Researcher: The target is a bacterial globin domain-containing protein: MSPDQVHLIRKSFAELSRLEHVAALVFYRRLFELDPKLRSLFTADIEEQSRKLIDMLGVLISMLERPVGLELELRAMGARHAGYGVKDEHYATVGQALLDMLASALGEDFTPEVRAAWTELYGAVESTMKAGALESDSDVLHDHRADK

The starting design is an 86-residue minibinder: SRKRIERDWKVAVSYLLFFVLEALREKDKNSPEYKKKYEKAKKKMKEYYDKYKKYFSADDMVEELKKLTKDEKAIDLYIEILNKVQ

In silico complex, binder last:
């Protein structure tokens, strides 16, 4: 990602975060409209989950200048989500719901440049999380099942 | 600004639809689960209706809602709750 794209992401996230969990519930509404079967993967209070989503995005964005640490965290996140039953096809749906949330929250400020920056970020996040999920399935998942 | 207020309000209309849809997931409308979700949707509806009523009417909310969904059961329940919080 270019420095200009990092700037666009941080500026647009600051605006998104002004709405706090309200914007994040729009994400979950869109997610469940796009794939109703995903609702079963979220057994906790969705309002609390939406607060955690905004916090997680903030942490990820704060780490954009620390790519090694960010990669490690994203691989671990991917492994955890695979354990919850998240599959590769779900990432495309999540990506669309993320962009729909941003479009709603930013309105006219969701320019093609902002959309492109978030699309690139999500693509990198998705690839890294899938790599972590794959590593967990082959090497670590069996050990975690024994510990459950 | 007026543009930001309208943008935030549109997000709120979408946000409120989530709670209506969660109530509609319950098959038994007499269950404690349905009643709990219905009252939560009503509480959120009142909060955001009161927040924006100086700028946008209940009719404005229904117009915006119909841009978000064609689900007639969701529209009917949203309007029912909206009428109760006015």
């Amino acid at each position: 990602m270019s420095p200009d794209q990092v700037h666009l992401i941080r500026k647009s996230f600051a605006e998104l975060s002004r709405l706090e969990h309200v914007a994040a519930l729009v994400f979950y509404r869109r997610l469940f409209e796009l794939d109703p079967k995903l609702r079963s993967l979220f057994t906790a209070d969705i309002e609390e989950q939406s607060r955690k989503l905004i916090d997680m995005l903030g942490v990820l964005i704060s780490m954009l200048e620390r790519p090694v640490g960010l990669e490690l965290e994203l691989r671990a996140m991917g492994a955890r989500h695979a354990g919850y039953g998240v599959k590769d096809e779900h990432y495309a749906t999540v990506g669309q719901a993320l962009l729909d949330m941003l479009a709603s929250a930013l309105g006219e400020d969701f320019t093609p440049e902002v959309r492109a920056a978030w699309t690139e970020l999500y693509g990198a996040v998705e690839s890294t999380m899938k790599a972590g999920a794959l590593e967990s399935d082959s090497d670590v998942l069996h050990d975690h099942r024994a510990d459950k | 600004s007026r543009k930001r207020i309208e943008r935030d309000w549109k997000v709120a209309v979408s946000y409120l639809l989530f709670f209506v849809l969660e109530a509609l997931r319950e098959k038994d409308k007499n269950s404690p689960e349905y009643k709990k979700k219905y009252e939560k949707a009503k509480k959120k509806m009142k909060e955001y209706y009161d927040k924006y009523k100086k700028y946008f009417s209940a009719d404005d909310m229904v117009e915006e809602l119909k841009k978000l969904t064609k689900d007639e059961k969701a529209i009917d329940l949203y309007i029912e709750i909206l009428n109760k919080v006015q």

How does it sit?

Modeller: Its first helix lies across the target's helices. In the middle, binder Val11, Tyr15, Phe18 and Phe19 meet a largely nonpolar surface that includes target Leu19, Val22, Leu25 and Phe32. Salt bridges flank this patch, and the binder's second helix adds Lys40 and Lys44, both paired with target Glu47. All structures and outcomes here are computed predictions, not measurements.

Researcher: The first edit is p.Lys3Asn. Binder Lys3 forms a salt bridge with Glu108 in a target loop. Does this compromise recognition?

Modeller: No, predicted recognition is about the same, and the starting design stays. Asn3 only grazes that glutamate, so this peripheral charge pair seems to contribute little.

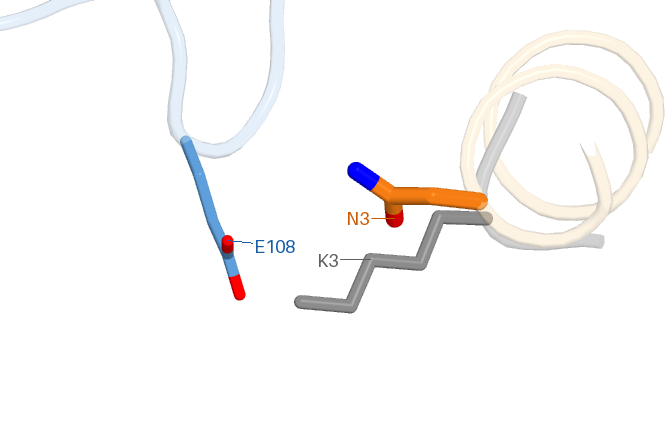
The p.Lys3Asn edit beside target Glu108, with the old side chain gray, the new one orange and target residues blue. In every panel, a dashed line is a polar contact in that particular model; some don't hold up in repeat predictions, and the text doesn't count them.

Researcher: Next is p.Arg4Trp/p.Ser14Trp. Binder Arg4 pairs with target Glu15 and lies against the like-charged Arg18, while binder Ser14 hydrogen-bonds to target Arg29. Is affinity enhanced?

Modeller: No, predicted affinity is greatly diminished, and the binder cannot be placed reliably. Bulky rings may crowd sites that held polar side chains, though either edit could be responsible.

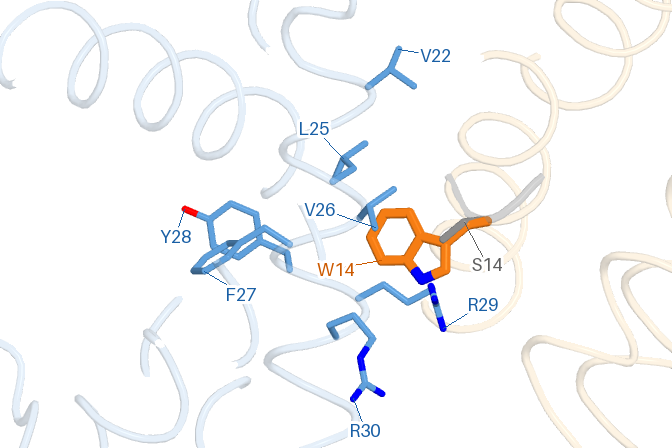
The p.Ser14Trp edit, overlaid on the earlier design's pose, near target Val22, Leu25, Val26 and Arg29.

Researcher: Binder Asp8 pairs with target Arg18 and touches Leu19, and binder Arg25 rests against target Arg39. Would p.Asp8Glu/p.Arg25Pro be a gain or a loss?

Modeller: A large predicted loss, with no dependable binding position. Proline may disrupt the helix at position 25, but the longer acid at 8 could also contribute.

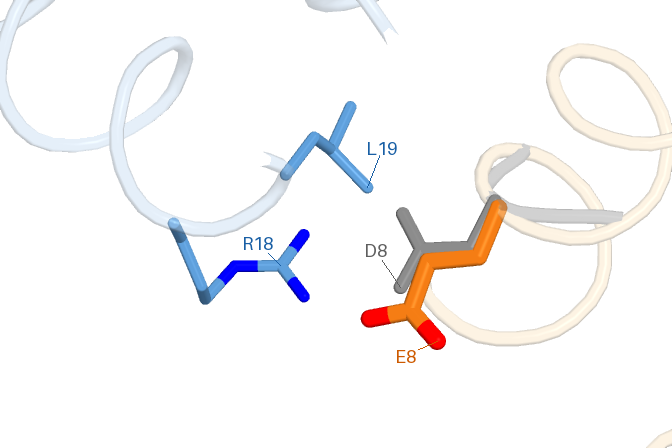
The p.Asp8Glu edit, overlaid on the earlier design's pose, with target Arg18 and Leu19.

Researcher: Binder Leu17 leans on target Arg29. Can you tell me whether p.Leu17Val damages the interface?

Modeller: Yes, binding is expected to suffer. Val17 still reaches target Arg29, and binder Leu21 now touches target Glu33, but binder Arg7 loses its hydrogen bond to the backbone of target Ala105. Valine is shorter and less suited to helices, which may shift the fit.

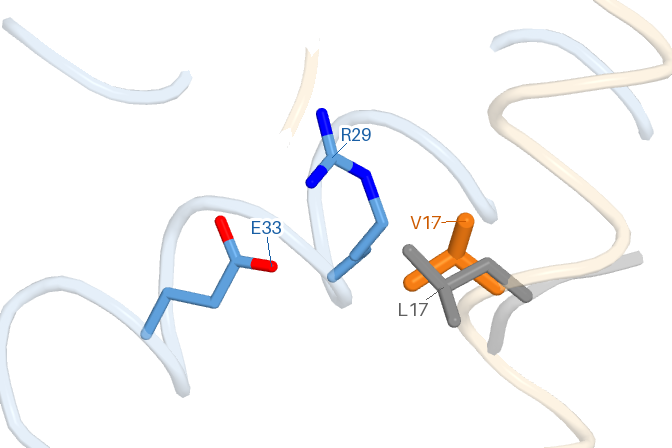
The p.Leu17Val edit with target Arg29 and Glu33.

Researcher: How does p.Ser14Ile, which removes the hydroxyl bonded to target Arg29, alter recognition?

Modeller: Predicted recognition worsens sharply, and the docking becomes uncertain. This edit stands alone, so position 14 is sensitive in its own right. It probably needs a polar partner for the arginine, or lacks room for a branched hydrocarbon.

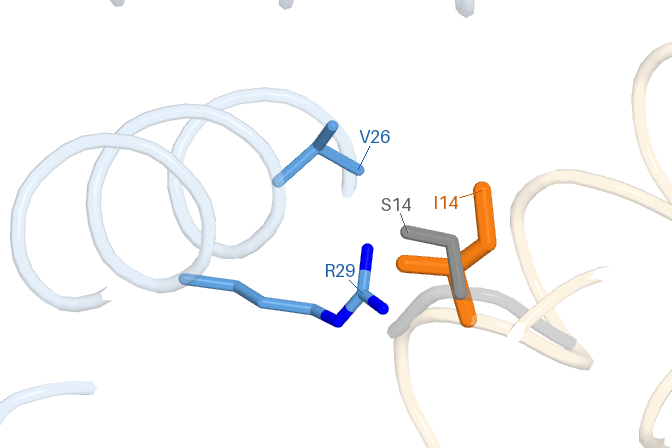
The p.Ser14Ile edit with target Val26 and Arg29.

Researcher: Take p.Asp8Glu/p.Ser14Ala, at the binder residues that engage target Arg18 and Arg29 respectively. Would it bind better or worse?

Modeller: Much worse, according to the prediction, with no trustworthy arrangement of the chains. Alanine is too small to crowd anything, which fits a need for hydrogen bonding at 14, but the accompanying Glu8 leaves the cause open.

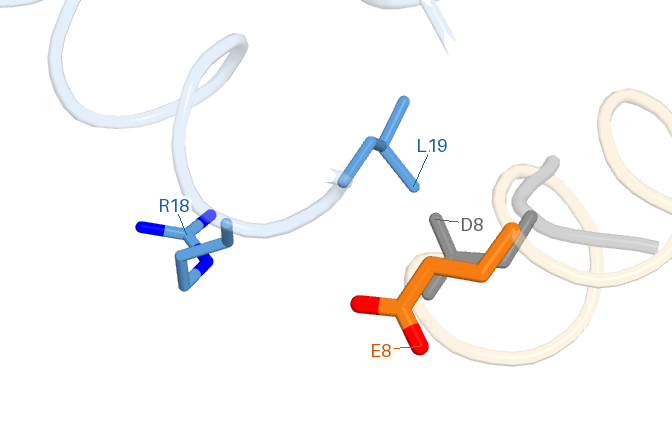
The p.Asp8Glu edit with target Arg18 and Leu19.

Researcher: Binder Leu21 also lies against target Arg29. Does p.Leu21Gln compromise recognition?

Modeller: No, predicted recognition improves, and this becomes the current lead. Gln21 keeps the contact with target Arg29 and adds a hydrogen bond to target Glu33. An amide plausibly suits this charged surface better than a purely hydrophobic tip.

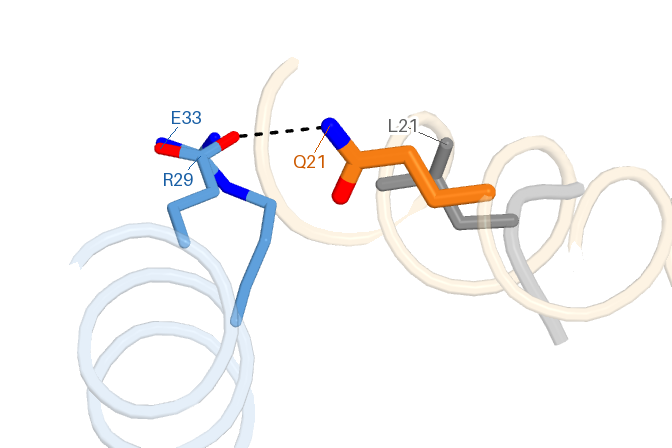
The p.Leu21Gln edit with target Arg29 and Glu33.

Researcher: Now p.Arg4Lys/p.Tyr15His. Binder Arg4 pairs with target Glu15, and binder Tyr15 covers target Val22 and Leu25. Is affinity enhanced over the current lead?

Modeller: No, it is predicted to be far lower, and no reliable complex emerges. Lysine preserves the charge, so I suspect the smaller, more polar histidine on that hydrophobic patch, though the edits are not separated.

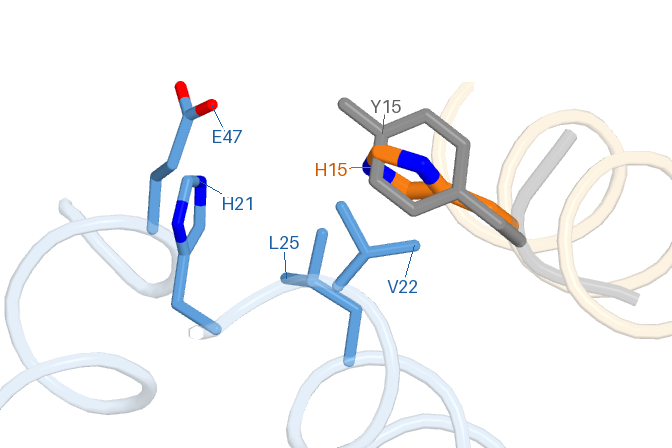
The p.Tyr15His edit with target His21, Val22, Leu25 and Glu47.

Researcher: p.Arg4Glu/p.Val11Phe reverses the charge facing target Glu15 and enlarges binder Val11, which touches target Leu19 and Ser104. A gain or a loss?

Modeller: A large loss in the prediction. Glu4 finds no lasting partner, while Phe11 reaches further, to target Val22, Ala23, Val26 and Ala105. Binder Arg7 loses its backbone hydrogen bonds to target Ala105 and Leu106, and binder Asp8 leaves target Leu19. The ring may wedge the helix away, and charge repulsion could contribute.

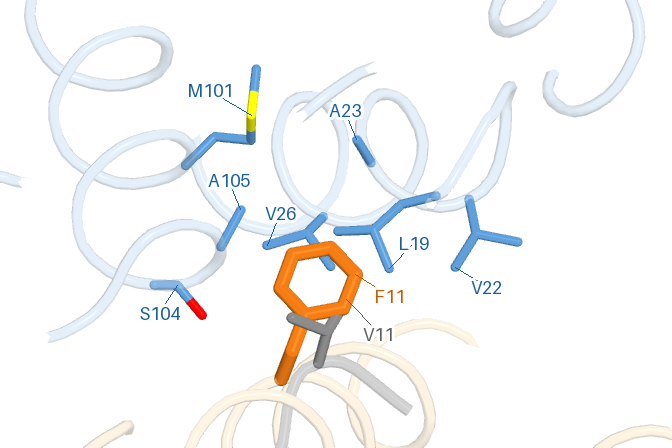
The p.Val11Phe edit among target Leu19, Val22, Ala23, Val26, Ser104 and Ala105.

Researcher: Binder Phe19 rests on target Leu25. Does p.Phe19His damage the interface?

Modeller: Yes, predicted binding suffers. His19 only brushes target Leu25 and Glu47, and a new contact between binder Phe18 and target Tyr28 does not compensate. The leucine probably needs a more hydrophobic cover.

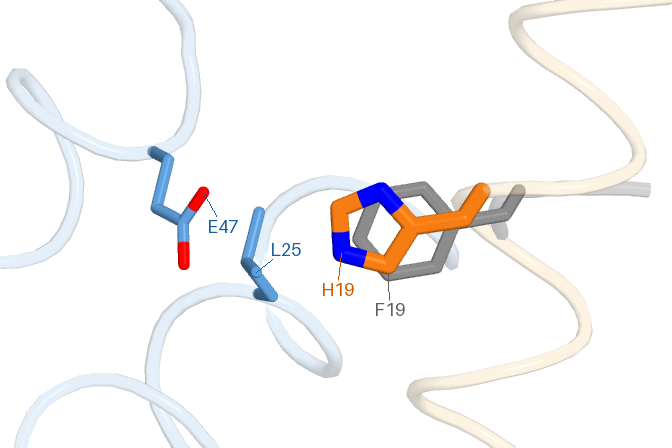
The p.Phe19His edit with target Leu25 and Glu47.

Researcher: What does p.Val11Arg/p.Lys40Asn do to recognition? Binder Val11 sits by target Leu19 and Ser104, and binder Lys40 pairs with target Glu47.

Modeller: Predicted recognition deteriorates badly, and the binder's placement is unresolved. The pair puts a long, charged side chain in a mostly nonpolar site and removes a salt bridge. Either could be costly.

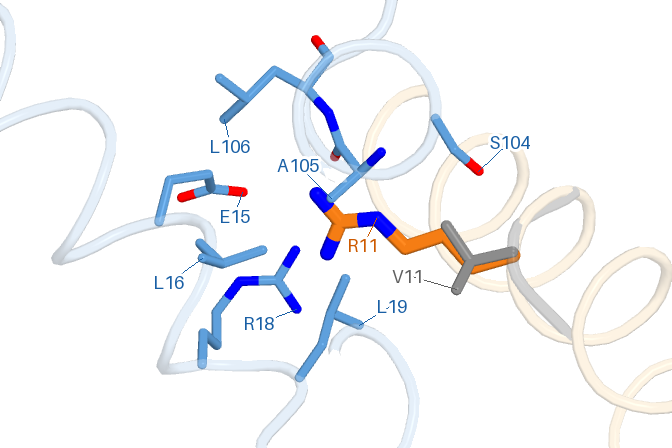
The p.Val11Arg edit, overlaid on the earlier design's pose, near target Leu19, Ser104 and Ala105.

Researcher: p.Val11Leu/p.Arg25Glu changes that same valine and puts an acid where binder Arg25 meets target Arg39. Better or worse binding?

Modeller: Far worse, as modelled. Despite the opposite charges, Glu25 makes no stable contact with the target. Leu11 spreads onto target Val22, Ala23, Val26 and Ala105, while binder Asp8 slips off target Leu19 and lies near the like-charged Glu15. Crowding at 11 would fit every larger residue tried there, but each came with another edit.

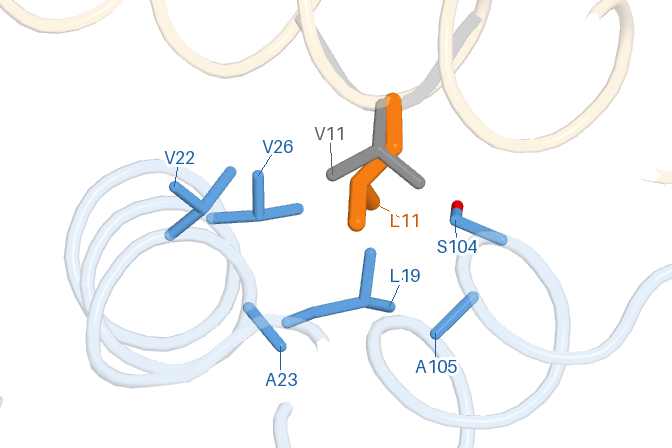
The p.Val11Leu edit among target Leu19, Val22, Ala23, Val26, Ser104 and Ala105.

Researcher: In p.Glu6Lys/p.Ser14Asp, binder Glu6 has no regular target partner, and binder Ser14 hydrogen-bonds to target Arg29. Is recognition compromised?

Modeller: No, it is predicted to improve, and both edits join Gln21 in the current lead. Asp14 forms a salt bridge with target Arg29 and touches Val26, while Lys6 stays clear of the target. A compact acid suits the arginine, so Asp14 is the likelier contributor, though it is not tested alone.

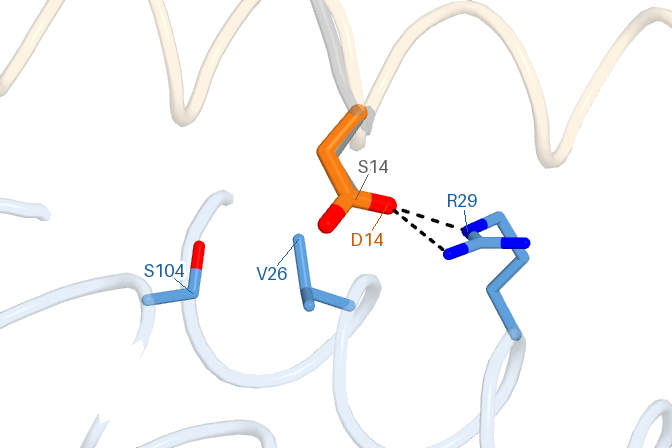
The p.Ser14Asp edit with target Val26, Arg29 and Ser104.

Researcher: Next, p.Asp8Asn/p.Tyr48His. Binder Asp8 engages target Arg18 and Leu19, and binder Tyr48, in the second helix, skims target Val22. Is affinity enhanced?

Modeller: No, predicted affinity is comparable, so the current lead stays. Asn8 gives up the salt bridge and only grazes target Leu19, and His48 has no consistent contact. Binder Asp14 gains a hydrogen bond to target Ser104, while binder Arg7 loses its bond to target Ala105 and binder Gln21 leaves target Arg29. The charge at 8 appears dispensable.

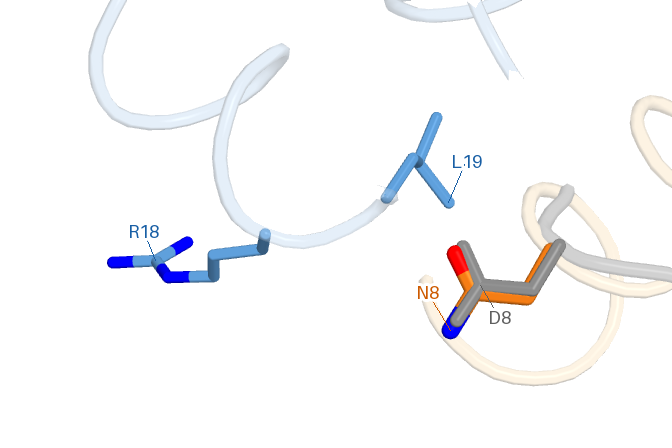
The p.Asp8Asn edit with target Arg18 and Leu19.

Researcher: Binder Glu22 forms a salt bridge with target Arg39. Would p.Glu22Leu be a gain or a loss?

Modeller: A large predicted loss. Leu22 makes no lasting target contact, so this salt bridge seems important. The acid may also ease the repulsion between binder Arg25 and target Arg39.

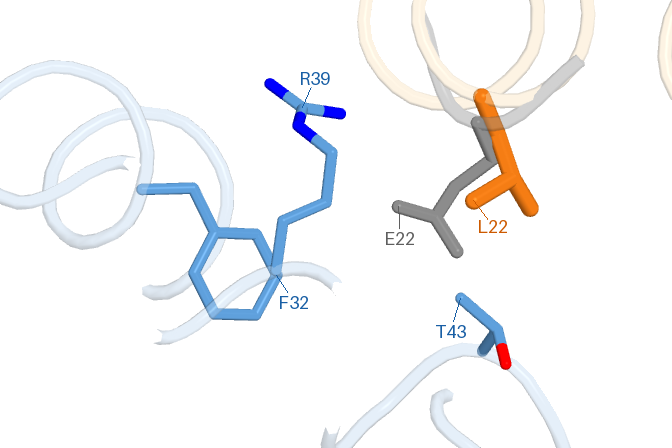
The p.Glu22Leu edit with target Phe32, Arg39 and Thr43.

Researcher: Does p.Arg4Glu/p.Leu17Glu damage the interface? Binder Arg4 pairs with target Glu15, and binder Leu17 lies along target Arg29.

Modeller: Yes, binding likely suffers severely, and the prediction offers no convincing docking. Glu4 could repel target Glu15, and Glu17 may lose leucine's fit along the arginine's hydrocarbon stem. Their shares cannot be told apart.

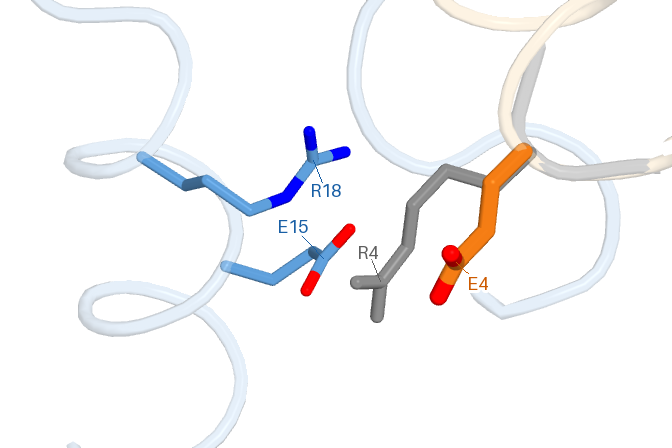
The p.Arg4Glu edit, overlaid on the earlier design's pose, with target Glu15 and Arg18.

Researcher: How does p.Asp8Pro/p.Tyr48Glu alter recognition? Binder Asp8 contacts target Arg18 and Leu19, and binder Tyr48 lightly touches target Val22.

Modeller: Predicted recognition improves, and both edits enter the current lead. Pro8 rests against target Leu19, Glu48 has no persistent target contact, and binder Asp14 gains a hydrogen bond to target Ser104. Binder Lys3 and Arg4 lose their salt bridges, and Arg4 no longer sits near target Arg18. Proline may reshape the start of the helix and relieve that repulsion, but the contacts do not fully explain the gain, and neither edit is isolated.

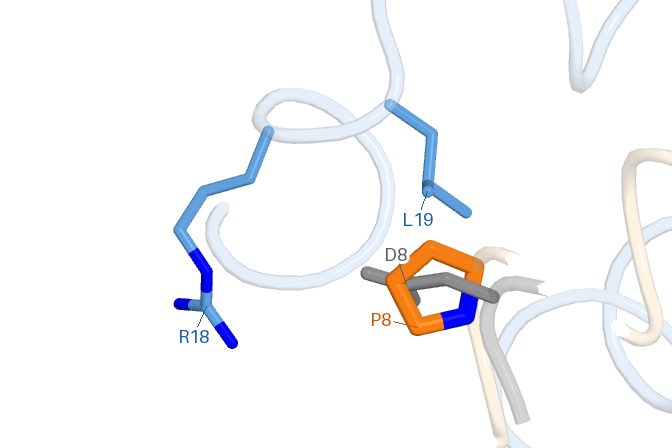
The p.Asp8Pro edit with target Arg18 and Leu19.

Researcher: Which design comes out best overall?

Modeller: The one from that round, carrying p.Glu6Lys/p.Asp8Pro/p.Ser14Asp/p.Leu21Gln/p.Tyr48Glu. It is predicted to bind far better than the start, with a confidently modelled interface. Its sequence is: SRKRIKRPWKVAVDYLLFFVQEALREKDKNSPEYKKKYEKAKKKMKEEYDKYKKYFSADDMVEELKKLTKDEKAIDLYIEILNKVQ

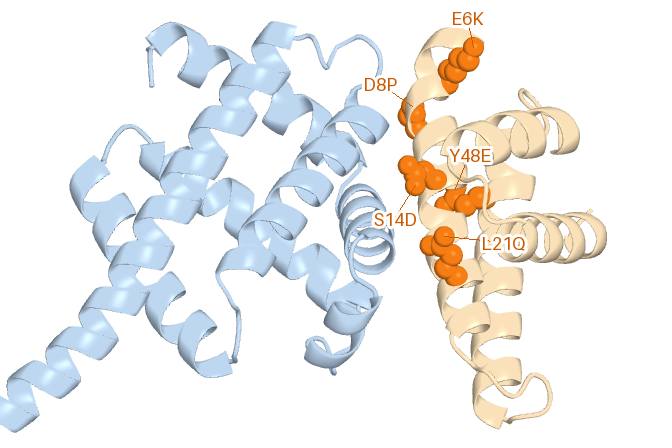
The final complex, with the target pale blue, the binder pale orange and side chains that differ from the start as orange spheres.

Researcher: What does this target want from a binder?

Modeller: The predictions favor a helix with a hydrophobic middle and well-placed charges around it. Binder Tyr15, Phe18 and Phe19 cover the patch around target Leu25, although Phe18 is never varied. Small nonpolar side chains at binder positions 8 and 11 meet target Leu19.

Target Arg29 is best served by a compact acid at binder position 14 and leucine at 17. Glutamine is favored over leucine at 21, though its hydrogen bond to target Glu33 is not evident in the final complex. Target Arg39 calls for an acid at binder position 22. Binder Arg7 holds target Glu15, Asp109 and the Leu106 backbone, while binder Lys40 and Lys44 pair with target Glu47. The starting salt bridges from binder positions 3, 4 and 8 appear expendable.

The predictions argue against nonpolar replacements at 14 or 22, valine at 17 and histidine at 19. On the weaker evidence of paired edits, they also disfavor bulk at 11, histidine at 15, glutamate at 4, 8 or 17, and proline or glutamate at 25.